A small helical binder has to solve a problem of mixed chemistry on SirA, a sporulation inhibitor of replication from Bacilli. The site runs across helices and loops, placing aliphatic and aromatic side chains next to polar ones and exposed backbone. A partner must cover the nonpolar surface while replacing the hydrogen bonds to water that it displaces. Every structure and binding outcome described here is a prediction from a model of the complex, and none is a measurement.

The target sequence is: MYDYSIYWIKQEVANHYFHKSDILYRFFEEYRYNKNRIDLRRQFLYITKSIEKDIFISILKYNLKDDVHINQNDSIIELYNNRYFISLHIEQKQLKFRSRSLQDAEEILFPILRLIHPLFFVVGHTNQKYGWISPIRFPRNIERNQVLYSCR

The starting 69-residue minibinder is: MKLTKKEKKEKKKEIKKLIKIAKAAIKELKEQIKENKGTIMGAMFKYQLKLKKKMLKRAEKDLEELNKQ

The binder's first helix lies against target I55, S58, I59 and Y62 and reaches Q11. Its second runs from target F18 and F138, across the R114–P118 segment, to Y62. All mutations are in the binder, and each step is made on and compared with the running best, initially this design.

The first step combines M44→L and Y47→M, and predicted affinity falls. Leucine keeps methionine's contacts with target F18 and P118, while M47 holds P135 but exchanges I136 for F138. Farther along, binder K52 and M55 lose packing, so the cost may arise away from the mutated positions.

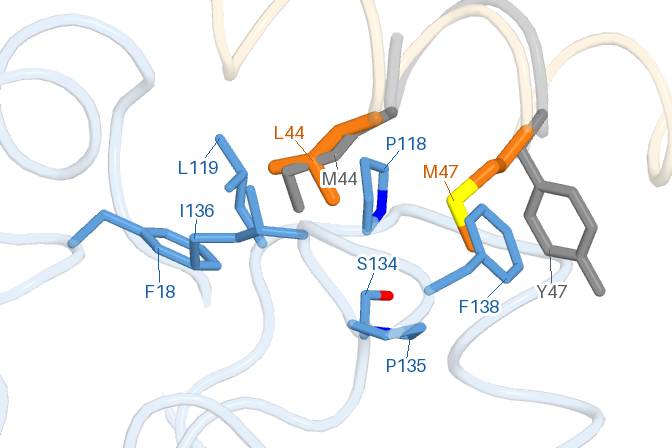
M44→L and Y47→M near target F18, P118, P135, I136 and F138, with old side chains gray, new ones orange and target residues blue. Dashes in these pictures mark polar contacts in a single prediction; the text counts only contacts that most of the models share.

F45→Y with Q48→E is predicted to impair binding severely. Y45 adds a hydrogen bond to target Q11, but E48 loses glutamine's bonds to the backbone of target L115 and I116. A carboxylate cannot donate to backbone carbonyls as an amide can, which makes position 48 the likelier culprit.

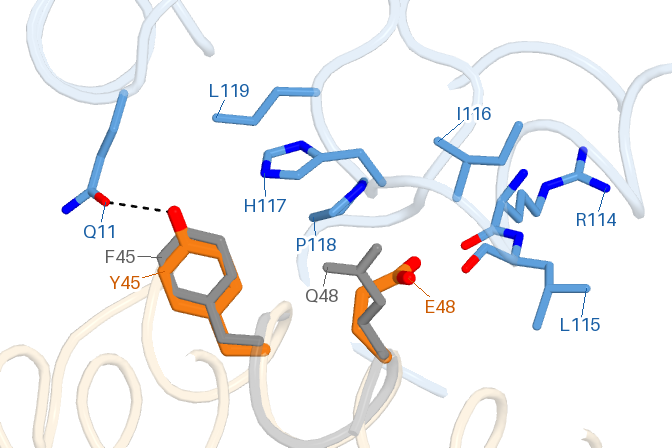
F45→Y and Q48→E with target Q11 and R114–L119.

For E14→L and L51→W, the predicted effect is strongly negative. L14 touches target S58 but cannot hydrogen-bond to it as glutamate does. W51 keeps target L115 and loses R114, while binder M55 comes away from both Y62 and L115, perhaps because the bulky indole displaces the helix.

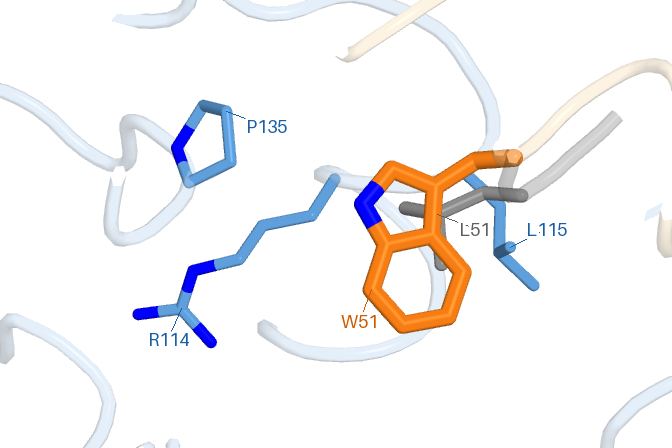
L51→W beside target R114, L115 and P135.

The pair I21→M and M55→S is heavily disfavored by the calculation. Position 21 still meets target I55, but serine retains only L115 where methionine also reaches Y62. Shortening that side chain plausibly leaves nonpolar surface uncovered, and binder L18 also loses target I59.

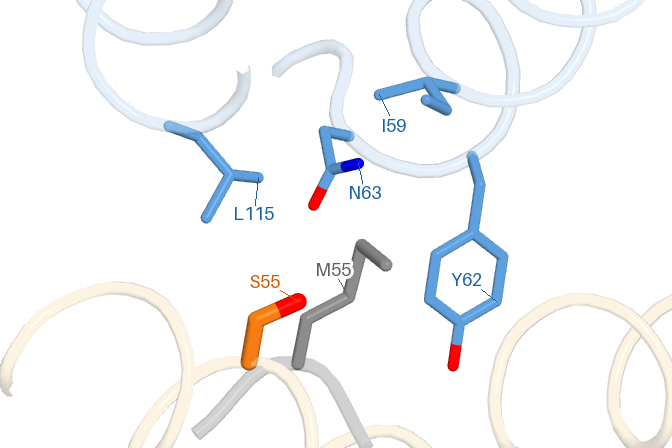
M55→S among target I59, Y62, N63 and L115.

With E14→A and R58→Q, the design is predicted to bind much worse. The original residues hydrogen-bond to target S58 and the backbone of Y62, and arginine also lies against Y62. The mutant cannot be placed reliably on the target, so its contacts offer no explanation.

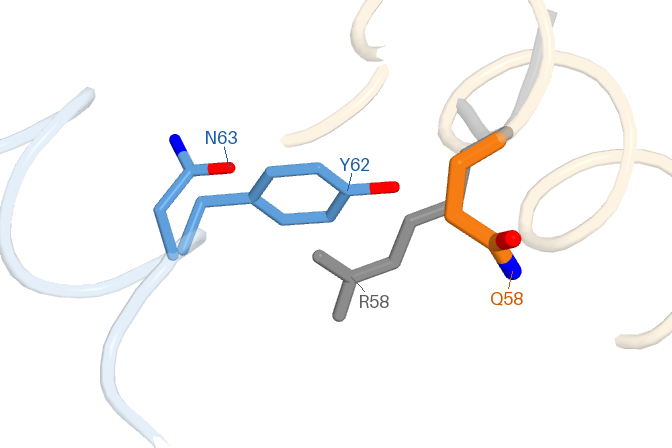
R58→Q near target Y62 and N63.

Q48→Y and L51→W come next, and predicted affinity falls sharply. Again no dependable binding geometry emerges. Large rings replace the amide that bonds to target L115 and I116 and the leucine beside R114, so crowding is a reasonable guess.

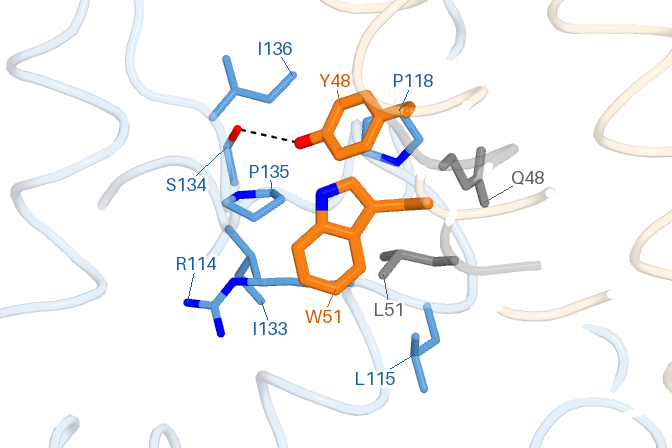
Q48→Y and L51→W between target R114, L115, P118 and I133–I136.

M44→Q together with Y47→K has a negative predicted effect. Q44 keeps target P118 and bonds to the backbone of P135, but gives up F18. K47 finds no lasting partner where tyrosine covers P135 and I136. The added polar contact apparently fails to repay the lost packing.

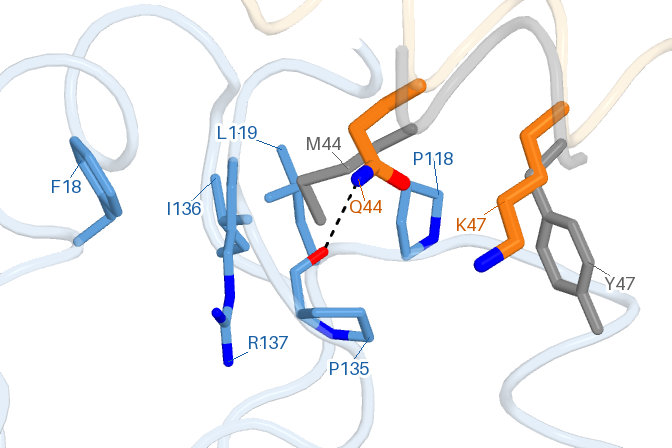
M44→Q and Y47→K with target F18, P118 and P135–R137.

The calculation strongly disfavors Y47→W with L51→V. Tryptophan retains only target P135, and the shorter valine only L115. New hydrogen bonds form elsewhere, but binder Q48 loses its bond to I116 and M55 leaves Y62, suggesting a poorer fit along the second helix.

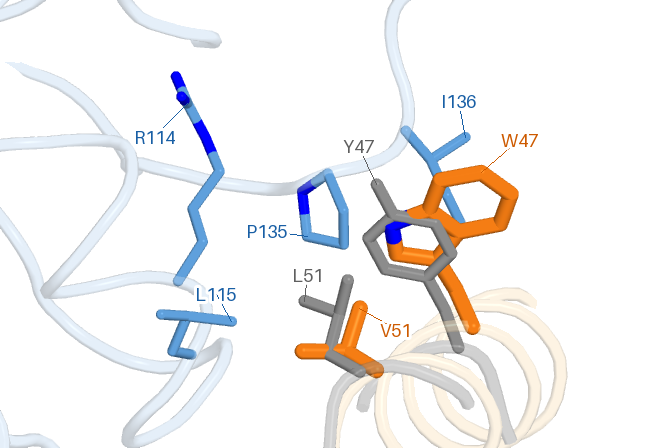
Y47→W and L51→V beside target R114, L115, P135 and I136.

Introducing M41→F and A59→F is predicted to weaken binding greatly. F41 keeps target A14 and F18 but trades L119 for N15. F59 still touches target Y62, although the backbone hydrogen bond made by alanine disappears. Either ring may be too bulky for its place.

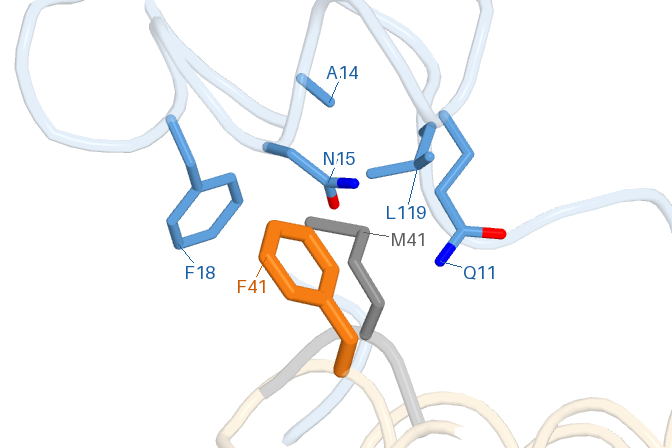
M41→F among target Q11, A14, N15, F18 and L119.

After I21→M and D62→Q, predicted affinity drops steeply. Isoleucine's contact with target I55 and aspartate's hydrogen bond to target Y62 are both at stake, but the modeled complex is too uncertain to show what becomes of them.

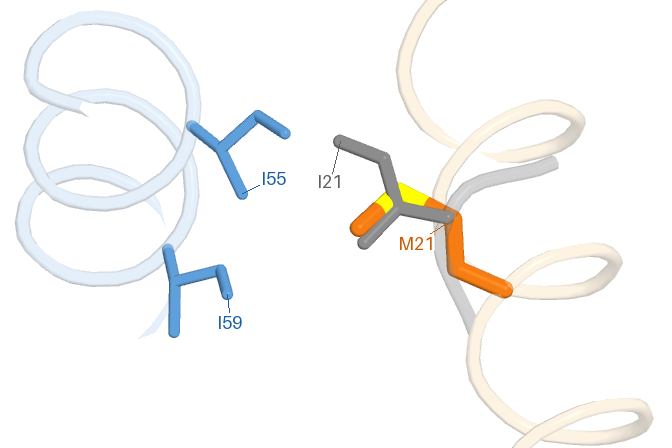
I21→M near target I55 and I59.

I40→E with Q48→N is predicted to improve binding. Position 40 exchanges packing on target F18 and F138 for a hydrogen bond to H19 and contact with I136. The shorter amide at 48 stays against P118 and bonds to the backbone of target R114 and L115 instead of L115 and I116. Both residues seem well matched to polar partners, though their contributions cannot be separated. This design becomes the running best.

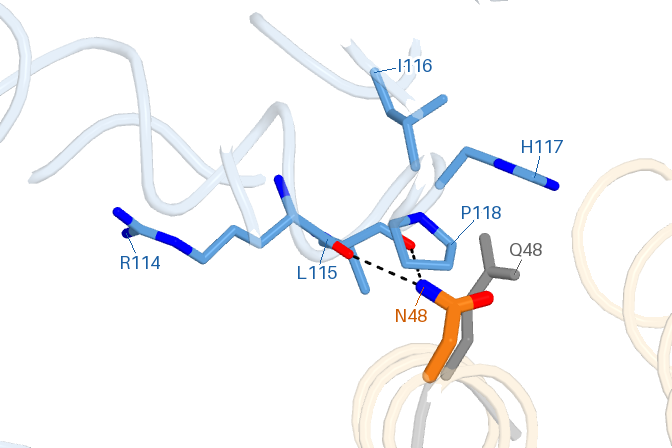
Q48→N against target R114–P118.

When N36→Y and K52→W are added, predicted affinity rises. Y36 replaces a hydrogen bond to target Q11 with packing on Q11 and N15, and binder Q32 also settles against Q11. W52 preserves lysine's bonds to the backbone of target L115 and I116 while covering their side chains and I59. Burying more surface while keeping those bonds may explain the gain, which belongs to the pair. Both mutations are carried forward into the running best.

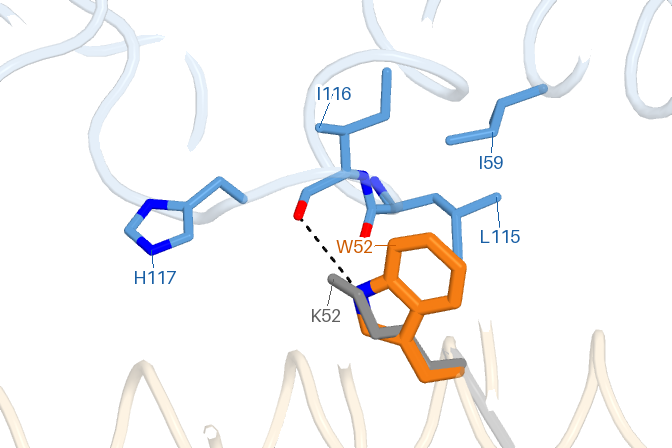
K52→W with target I59, L115, I116 and H117.

Q32→K and F45→Y leave predicted affinity about the same. Lysine only grazes target Q11, losing glutamine's hydrogen bond, while Y45 supplies one and trades L119 for H117. The changes may offset each other, and neither is kept. Tolerance of Y45 here adds to the suspicion that E48 causes the earlier loss.

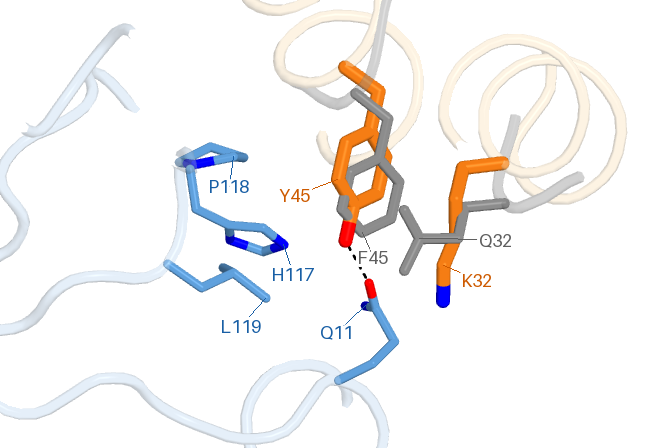
Q32→K and F45→Y near target Q11, H117, P118 and L119.

A design bearing N48→K and L51→M is predicted to bind far worse. K48 keeps the backbone bond to target R114 but loses that to L115, and M51 scarcely reaches L115. Binder E14, K17 and L18 all part from target S58, suggesting that a local mismatch shifts the whole binder.

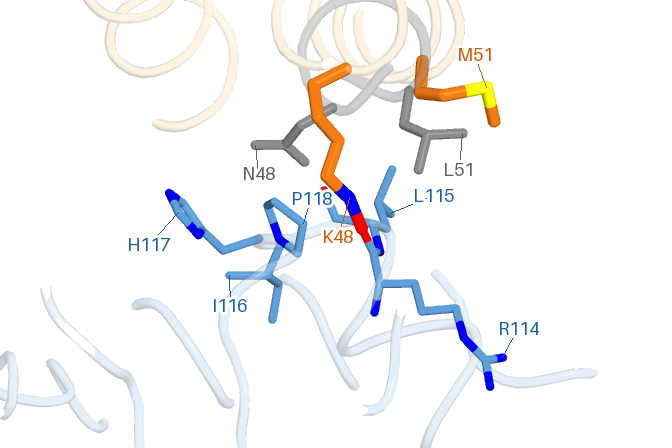
N48→K and L51→M along target R114–P118.

The predicted effect of Q32→K with Y47→R is essentially neutral. K32 again loosens its hold on target Q11. Y47 has no persistent contact in the running best, so arginine may sacrifice little, but its new bond to the backbone of target P135 brings the pair no net gain.

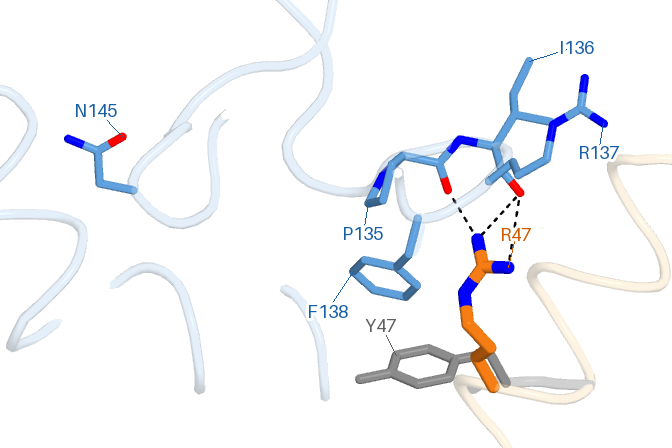
Y47→R beside target P135–F138.

Combining E31→A and F45→Y makes little difference to the calculation. Neither residue at 31 engages the target steadily. Y45 again bonds to target Q11, while binder Q32 lets go of it, so one partner seems simply to replace another. The running best stands.

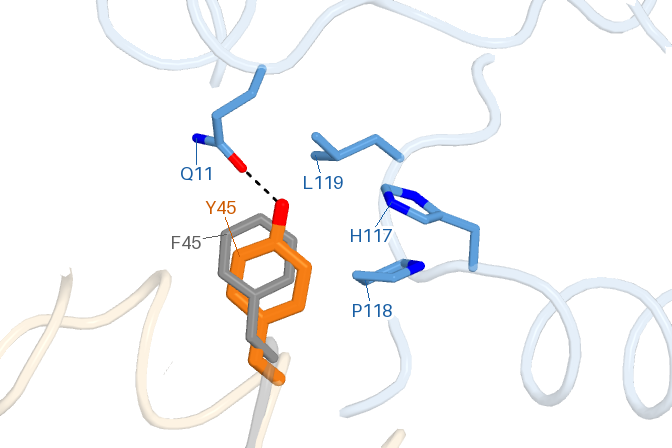
F45→Y with target Q11, H117, P118 and L119.

The best design overall carries N36→Y, I40→E, Q48→N and K52→W. It is predicted to bind far better than the start, with a confidently modeled interface.

Its sequence is: MKLTKKEKKEKKKEIKKLIKIAKAAIKELKEQIKEYKGTEMGAMFKYNLKLWKKMLKRAEKDLEELNKQ

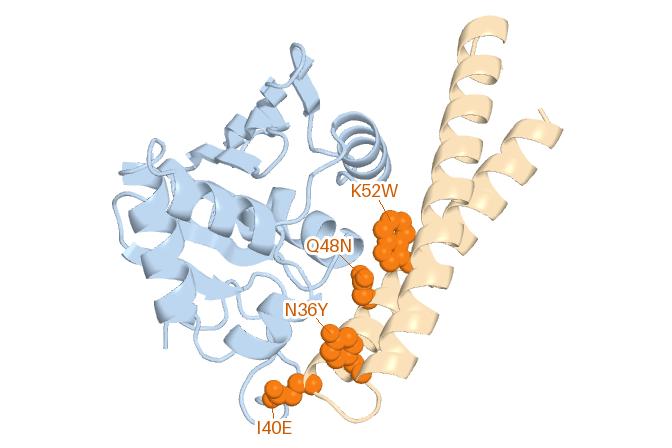
The final complex, with the target pale blue, the binder pale orange and side chains that differ from the start shown as orange spheres.

Because the mutations come in pairs, preferences at single positions remain inferences. At the center of the site, the predictions favor a neutral amide at binder position 48 to bond with the target backbone around L115, flanked by leucine at 51 and tryptophan at 52, which covers target I59, L115 and I116. Toward one end, they favor Y36 against target Q11 and N15, E40 within reach of H19, and flexible, nonpolar M41 and M44 over A14, F18, P118 and L119. Position 45 accepts phenylalanine or tyrosine, and in the best design positions 31, 32 and 47 show some latitude.

Toward the other end, the favored design keeps binder E14 and K17 bonded to target S58, with L18 and I21 on the adjoining nonpolar surface. Binder M55, R58, a small A59 and D62 surround target Y62. The calculation disfavors designs that put a charge or ring at 48, replace L51, shorten M55, enlarge positions 41 and 59 with rings, or remove polar partners of target S58 and Y62. Added bulk or an extra hydrogen bond appears to help only when the neighboring fit survives.